A minibinder against the chemotaxis protein CheW

The target was CheW from Paenibacillaceae, with the sequence: MLLEQTQFIEFQIDQERYAFYIEDVQEIIKIQVLKQFPHAIPYVKGVINLRGQIVPVVSLRGLFHYREVEPTKDTRIIFVNHNNSIIGVIVDEVQRVASFSTIQPPPEKVGDMKGSTFVGIGVAEDGLVAIIRIGQIL

The starting design was a 69-residue minibinder: MFRFIGDNPYLAEDNALIYVIPAEDDPSEIYLVLKDEDGNLTLRRSEVSSDDPDKILAAAQEFYDDYRQ

Here is the predicted structure of the unmutated complex.
Amino acid sequence: MLLEQTQFIEFQIDQERYAFYIEDVQEIIKIQVLKQFPHAIPYVKGVINLRGQIVPVVSLRGLFHYREVEPTKDTRIIFVNHNNSIIGVIVDEVQRVASFSTIQPPPEKVGDMKGSTFVGIGVAEDGLVAIIRIGQIL
Amino acid sequence: MFRFIGDNPYLAEDNALIYVIPAEDDPSEIYLVLKDEDGNLTLRRSEVSSDDPDKILAAAQEFYDDYRQ
């Protein structure tokens, strides 16, 4: 029997927990060397050829104003669908497919990020997970 | 030999587990999710019906082969 609860891809940036809806995710791969653009905006890291499709890749650390770090063996690129396009986002690690029995409304603001950046706050047994969609952070 | 053990999850030789999750928004698609020994995930959304086990196995093999590269 299929799961009837909404599923999410839970990932981390600087040990803070975030999630995308699994339905928005096309692929997750290990970090690879990217082809860089001249004069790119700092959070735009380059492009990658994903099975014949040229896909731009951005740093979520950069977008969320975290300090950038060097990739590790845990670093992943999450490829998400947005408006019939695919964009890759670099995250520190991806640990699980998650479900949340409770999703709370996002706060009005979290630091410099507006509450409209977040879809909601997933409540897990061991903490809170910020649920986002790529269209709300680009 | 590249033969997987079991089905959902499939067990690969490097202790990787491959889970198959049907896509609820499209019944003709699945997610293939590989969890490595460190607990890190890779994933591929594939155009394979969840009720076609031969095609699922073929897609899982292609996914695993790409992962190993």

The site lay mainly on target strands, Q26 to K30 and E93 to V97. There the target offered backbone hydrogen bonds and nonpolar side chains such as I28 and V97, alongside the charges of K73, D74 and R76. The binder's fifth strand paired with both stretches. All structures and binding effects here are model predictions, and experiments might show otherwise. Each mutant was made from, and compared with, the best design so far, the incumbent.

The first replacement, M1G, improved predicted binding and was carried forward. Neither methionine nor glycine at this loop position made steady contact with the target, so the contacts did not explain the gain.

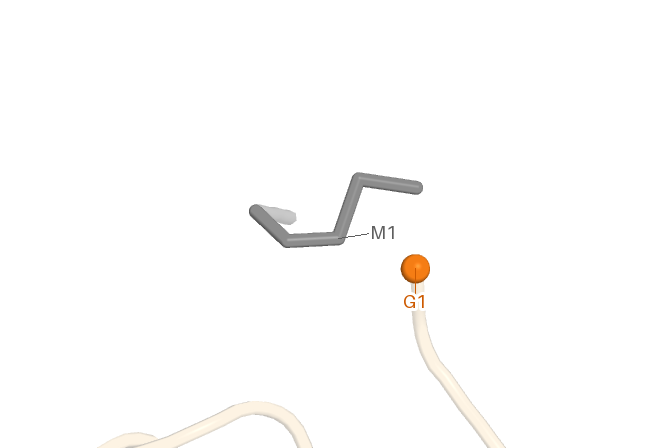
M1G, with the old binder laid onto the new pose, the old side chain gray and the new residue orange; target residues, blue in the close-ups, are too distant to appear here. Throughout, dashed lines are the polar contacts of just the one model drawn; the description keeps to bonds found in a majority of the models.

According to the prediction, F2V made the binder worse at holding the target. Neither loop residue engaged CheW. Elsewhere, binder N40 lost a hydrogen bond to the backbone of target V94, which suggested an indirect effect.

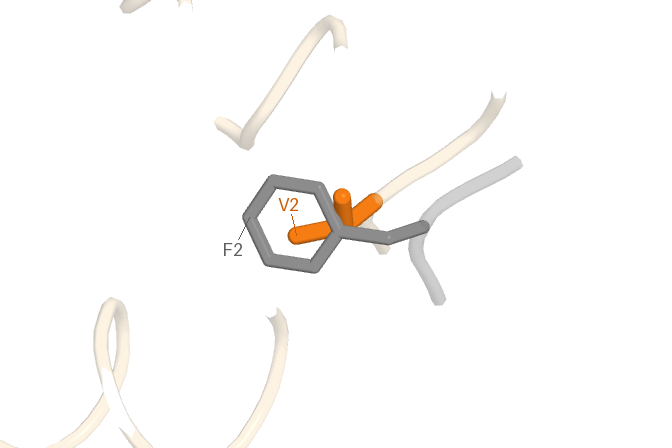
F2V, with no target residue near enough to be drawn.

The R3E mutant was predicted to be a far weaker binder than the incumbent, and could not be placed on the target with confidence. The arginine, in the first strand, had made no lasting target contact, so the cost of reversing its charge could not be traced to a particular partner.

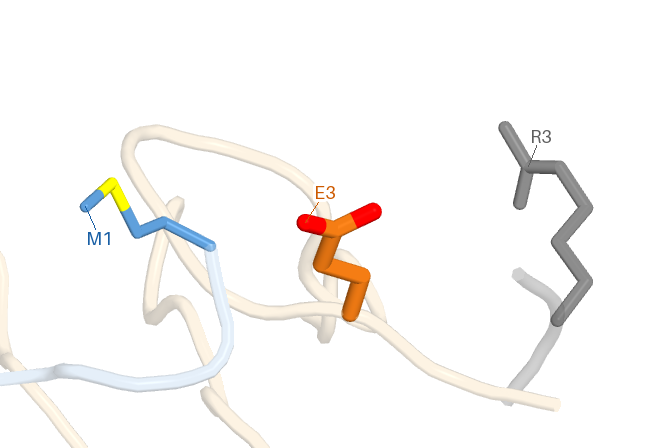
R3E, laid onto the earlier design's pose, with target M1.

Given N40Q, the mutant was expected to roughly equal the incumbent, and asparagine stayed. In the fifth strand, N40 had rested against target D74 and R76 and hydrogen-bonded to D74 and the V94 backbone. The longer glutamine kept the packing and the backbone bond but traded the D74 bond for one to target E93, apparently an even exchange. Binder E24 also came to lie against target E4.

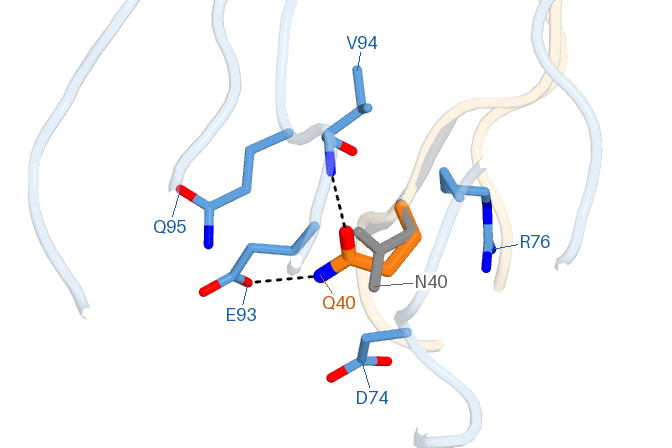
N40Q with target D74, R76, E93, V94 and Q95.

The modelled grip of the N40D mutant loosened greatly. Aspartate formed a salt bridge with target R76, but lost both of asparagine's hydrogen bonds and put a negative charge beside target D74. A carboxylate cannot donate hydrogen bonds as an amide does, and that loss, with the repulsion, probably outweighed the new ion pair.

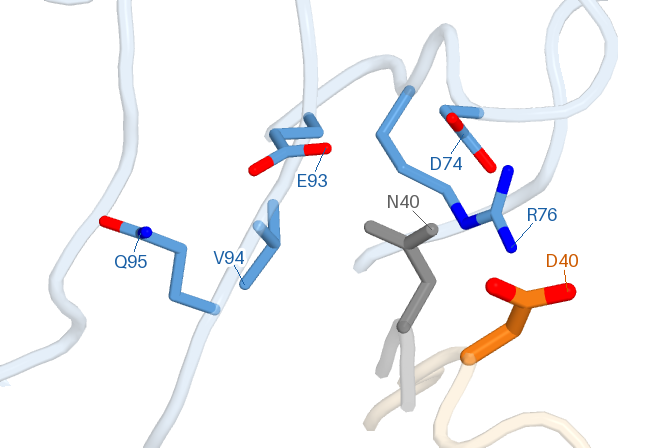
N40D with target D74, R76, E93, V94 and Q95.

Introduced into a binder loop, D25I gave a severely compromised predicted affinity. It removed a like charge near target E23, but isoleucine found no steady partner, and binder N40 lost its bond to the target V94 backbone. A nonpolar side chain may have suited this loop poorly.

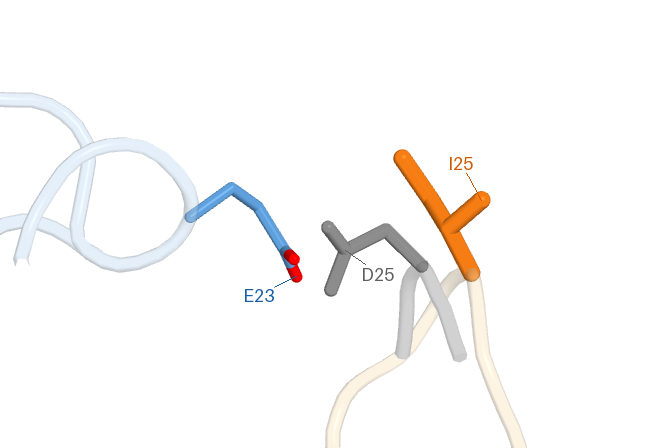
D25I with target E23.

The combination F4Y/E24K/N40Q improved computed binding and became the incumbent. Position 4, in the first strand, had no steady target contact before or after. Loop residue E24 had only grazed target E4, whereas lysine lay against it and hydrogen-bonded to the target Q5 backbone. Binder Q40 again reached target E93. Since N40Q alone had been neutral, a positive charge near target E4 was a plausible source of the gain, although neither E24K nor F4Y was tested alone.

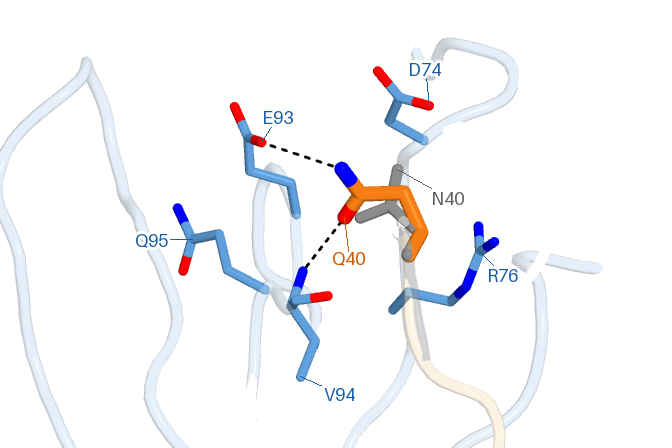
N40Q in the triple mutant, with target D74, R76, E93, V94 and Q95.

According to the prediction, K24N/L43M/R44Q made the binder much worse at holding the target. Asparagine 24 lost the lysine's contacts with target E4 and Q5. In the fifth strand, methionine 43 kept the backbone pairing and packing with target I28 and also reached target V25. Glutamine 44 still touched target E27 but gave up the salt bridge to it, along with contact with the like-charged target R51. Binder R45 gained a bond to the target E23 backbone. Removing two positive charges near glutamates may have done the damage, but the three effects could not be separated.

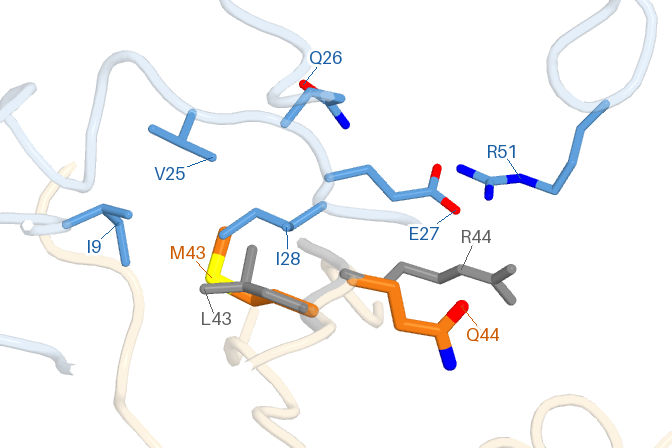
L43M and R44Q with target I9, V25, Q26, E27, I28 and R51.

The L41I mutant was predicted to be a stronger binder than the incumbent, and replaced it. At this fifth-strand position both isomers hydrogen-bonded through their backbone to target R76 and V94 and packed against target V94, Q95 and R96. With the partners unchanged, the reason could only be inferred: beta-branched isoleucine favors strand conformations and may have steadied the pairing.

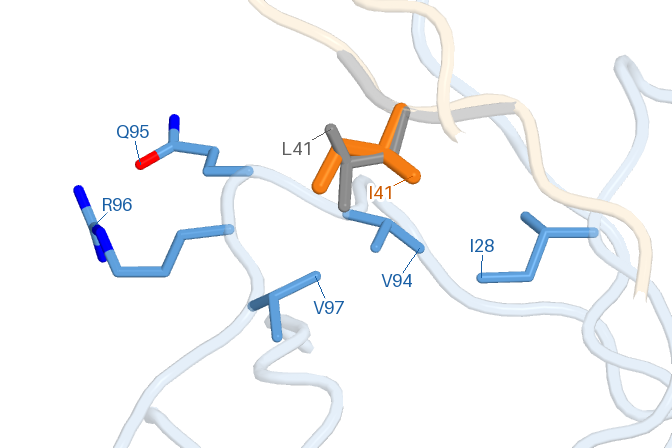
L41I with target I28, V94, Q95, R96 and V97.

Given F2V on this new background, the mutant was expected to fall short of the incumbent. Position 2 still made no steady target contact, and binder V33 gained packing against target V97. No loss of the bond from position 40 appeared this time, so that loss could not be the common explanation for valine's cost.

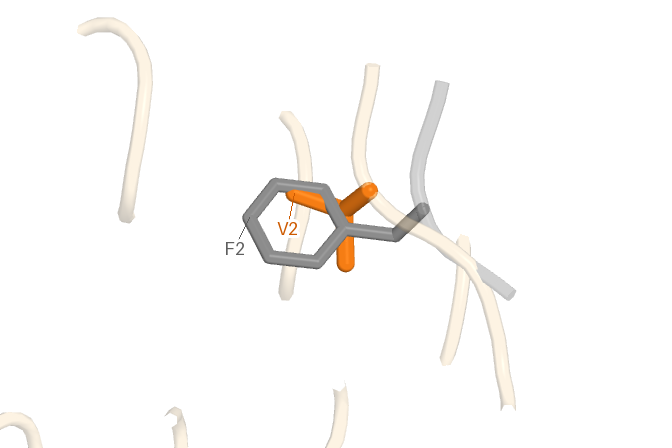
F2V, with no target residue within drawing range.

The computed grip of the R3E mutant, now made from the I41 incumbent, loosened. The penalty was smaller than before, and neither side chain engaged the target. An effect on the binder's own fold or overall charge was possible.

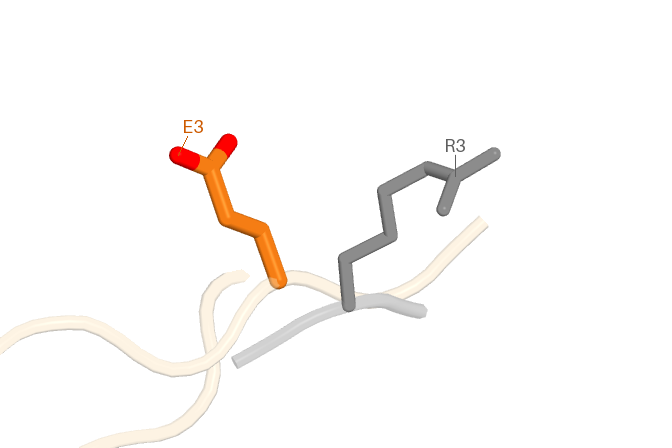
R3E, with no target residue close enough to appear.

Introduced into the binder, Q40D gave a greatly reduced predicted affinity. The hydrogen bonds to target E93 and the V94 backbone disappeared, as did packing against target R76 and E93. Aspartate still touched target D74, but now faced like charges on both D74 and E93. As with N40D, this acidic neighborhood appeared to prefer a neutral amide.

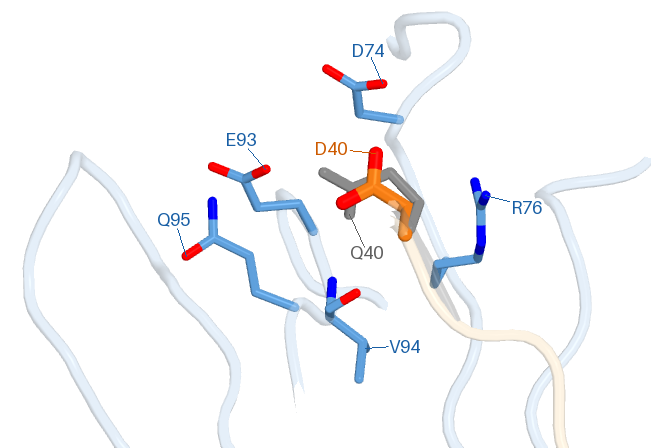
Q40D with target D74, R76, E93, V94 and Q95.

The combination A12F/A16T/I41L badly impaired computed binding. Positions 12, in a loop, and 16, in the third strand, had no steady target contacts in either form, and leucine 41 kept isoleucine's partners. The interface shifted elsewhere: binder V33 gained packing with target V97, and binder T42 with target I28 and I29. Meanwhile binder K24 and Y31 lost their bonds to the target Q5 and I22 backbones, and binder Q40 lost its packing against target R76. I41L undid an earlier gain, but need not have accounted for the whole decline.

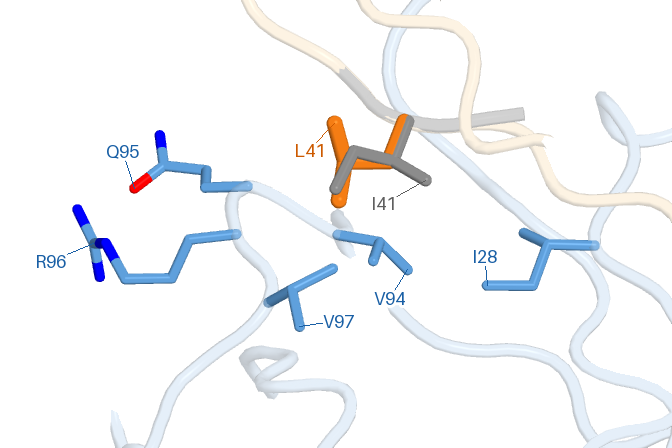
I41L in the triple mutant, with target I28, V94, Q95, R96 and V97.

According to the prediction, A12F alone made the binder far worse at holding the target. It could therefore have caused much of the preceding loss. Neither residue made lasting contact with CheW, and the bulky ring may instead have disturbed the binder's own loop.

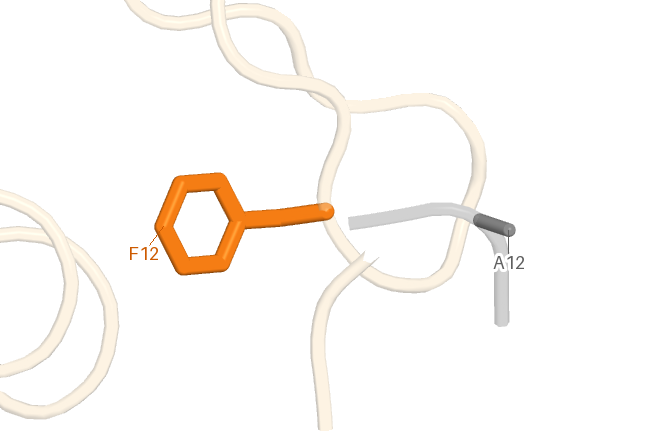
A12F, with the old binder laid onto the new pose and no target residue near enough to be drawn.

The R3E/Y10I/I41L mutant was predicted to be a much weaker binder than the incumbent. Positions 3 and 10, in the first two strands, held no steady target contacts, and position 41 kept its partners. Earlier single comparisons had disfavored both glutamate 3 and leucine 41, so the share due to Y10I remained unknown.

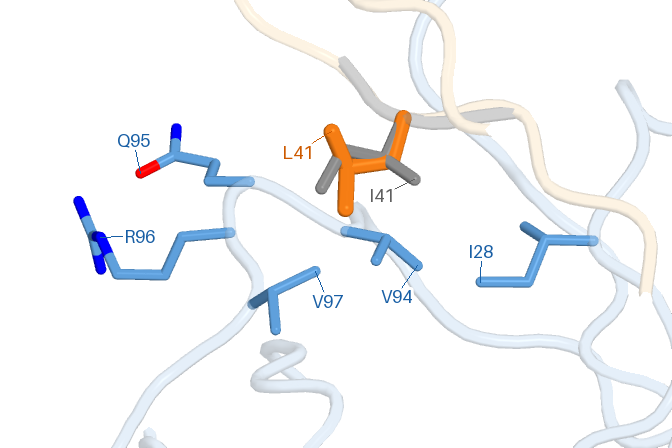
I41L in this combination, with target I28, V94, Q95, R96 and V97.

Given D38Y, the mutant was expected to fall short of the incumbent. The loop aspartate had formed a salt bridge with target K73 while lying near the like charge of target D74. Tyrosine merely leaned against K73, which suggested that the ion pair was worth more than the packing and the relief from repulsion.

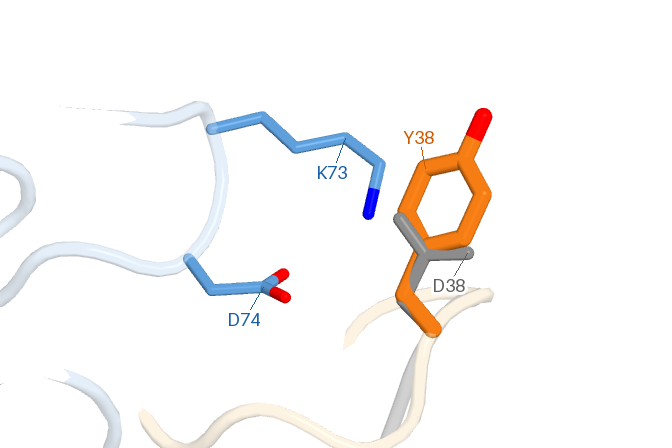
D38Y with target K73 and D74.

The best design overall carried M1G/F4Y/E24K/N40Q/L41I. It was predicted to bind far better than the start, with a confidently modelled interface. Its sequence was: GFRYIGDNPYLAEDNALIYVIPAKDDPSEIYLVLKDEDGQITLRRSEVSSDDPDKILAAAQEFYDDYRQ

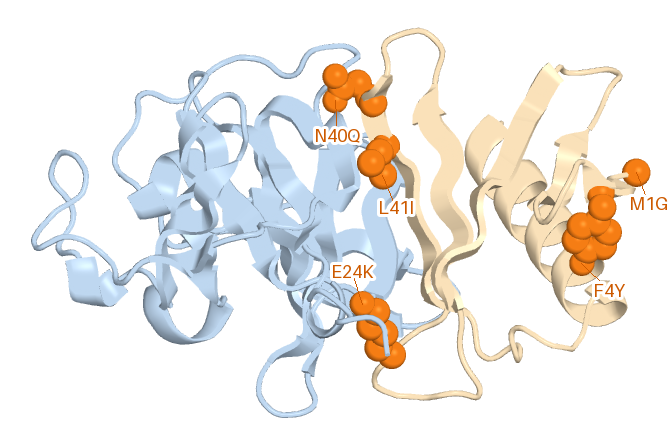
The final complex, with the target pale blue, the binder pale orange and the side chains that differ from the start as orange spheres.

The predictions favored a binder strand whose backbone paired at positions 41, 43 and 45 with target V94, I28 and Q26. Along it they preferred isoleucine to leucine at 41, and a neutral amide at 40 that could donate hydrogen bonds. Around it, binder D36, D38 and R44 formed salt bridges with target R76, K73 and E27, and binder K24 bonded to the target Q5 backbone, although only D38 among these was tested alone. Binder I21, Y31 and Y67, never varied, supplied packing against target V97, I22 and K30. The predictions disfavored aspartate at 40, tyrosine at 38 and isoleucine at 25, as well as F2V, R3E and A12F, which were costly even though those positions made no steady contact with the target.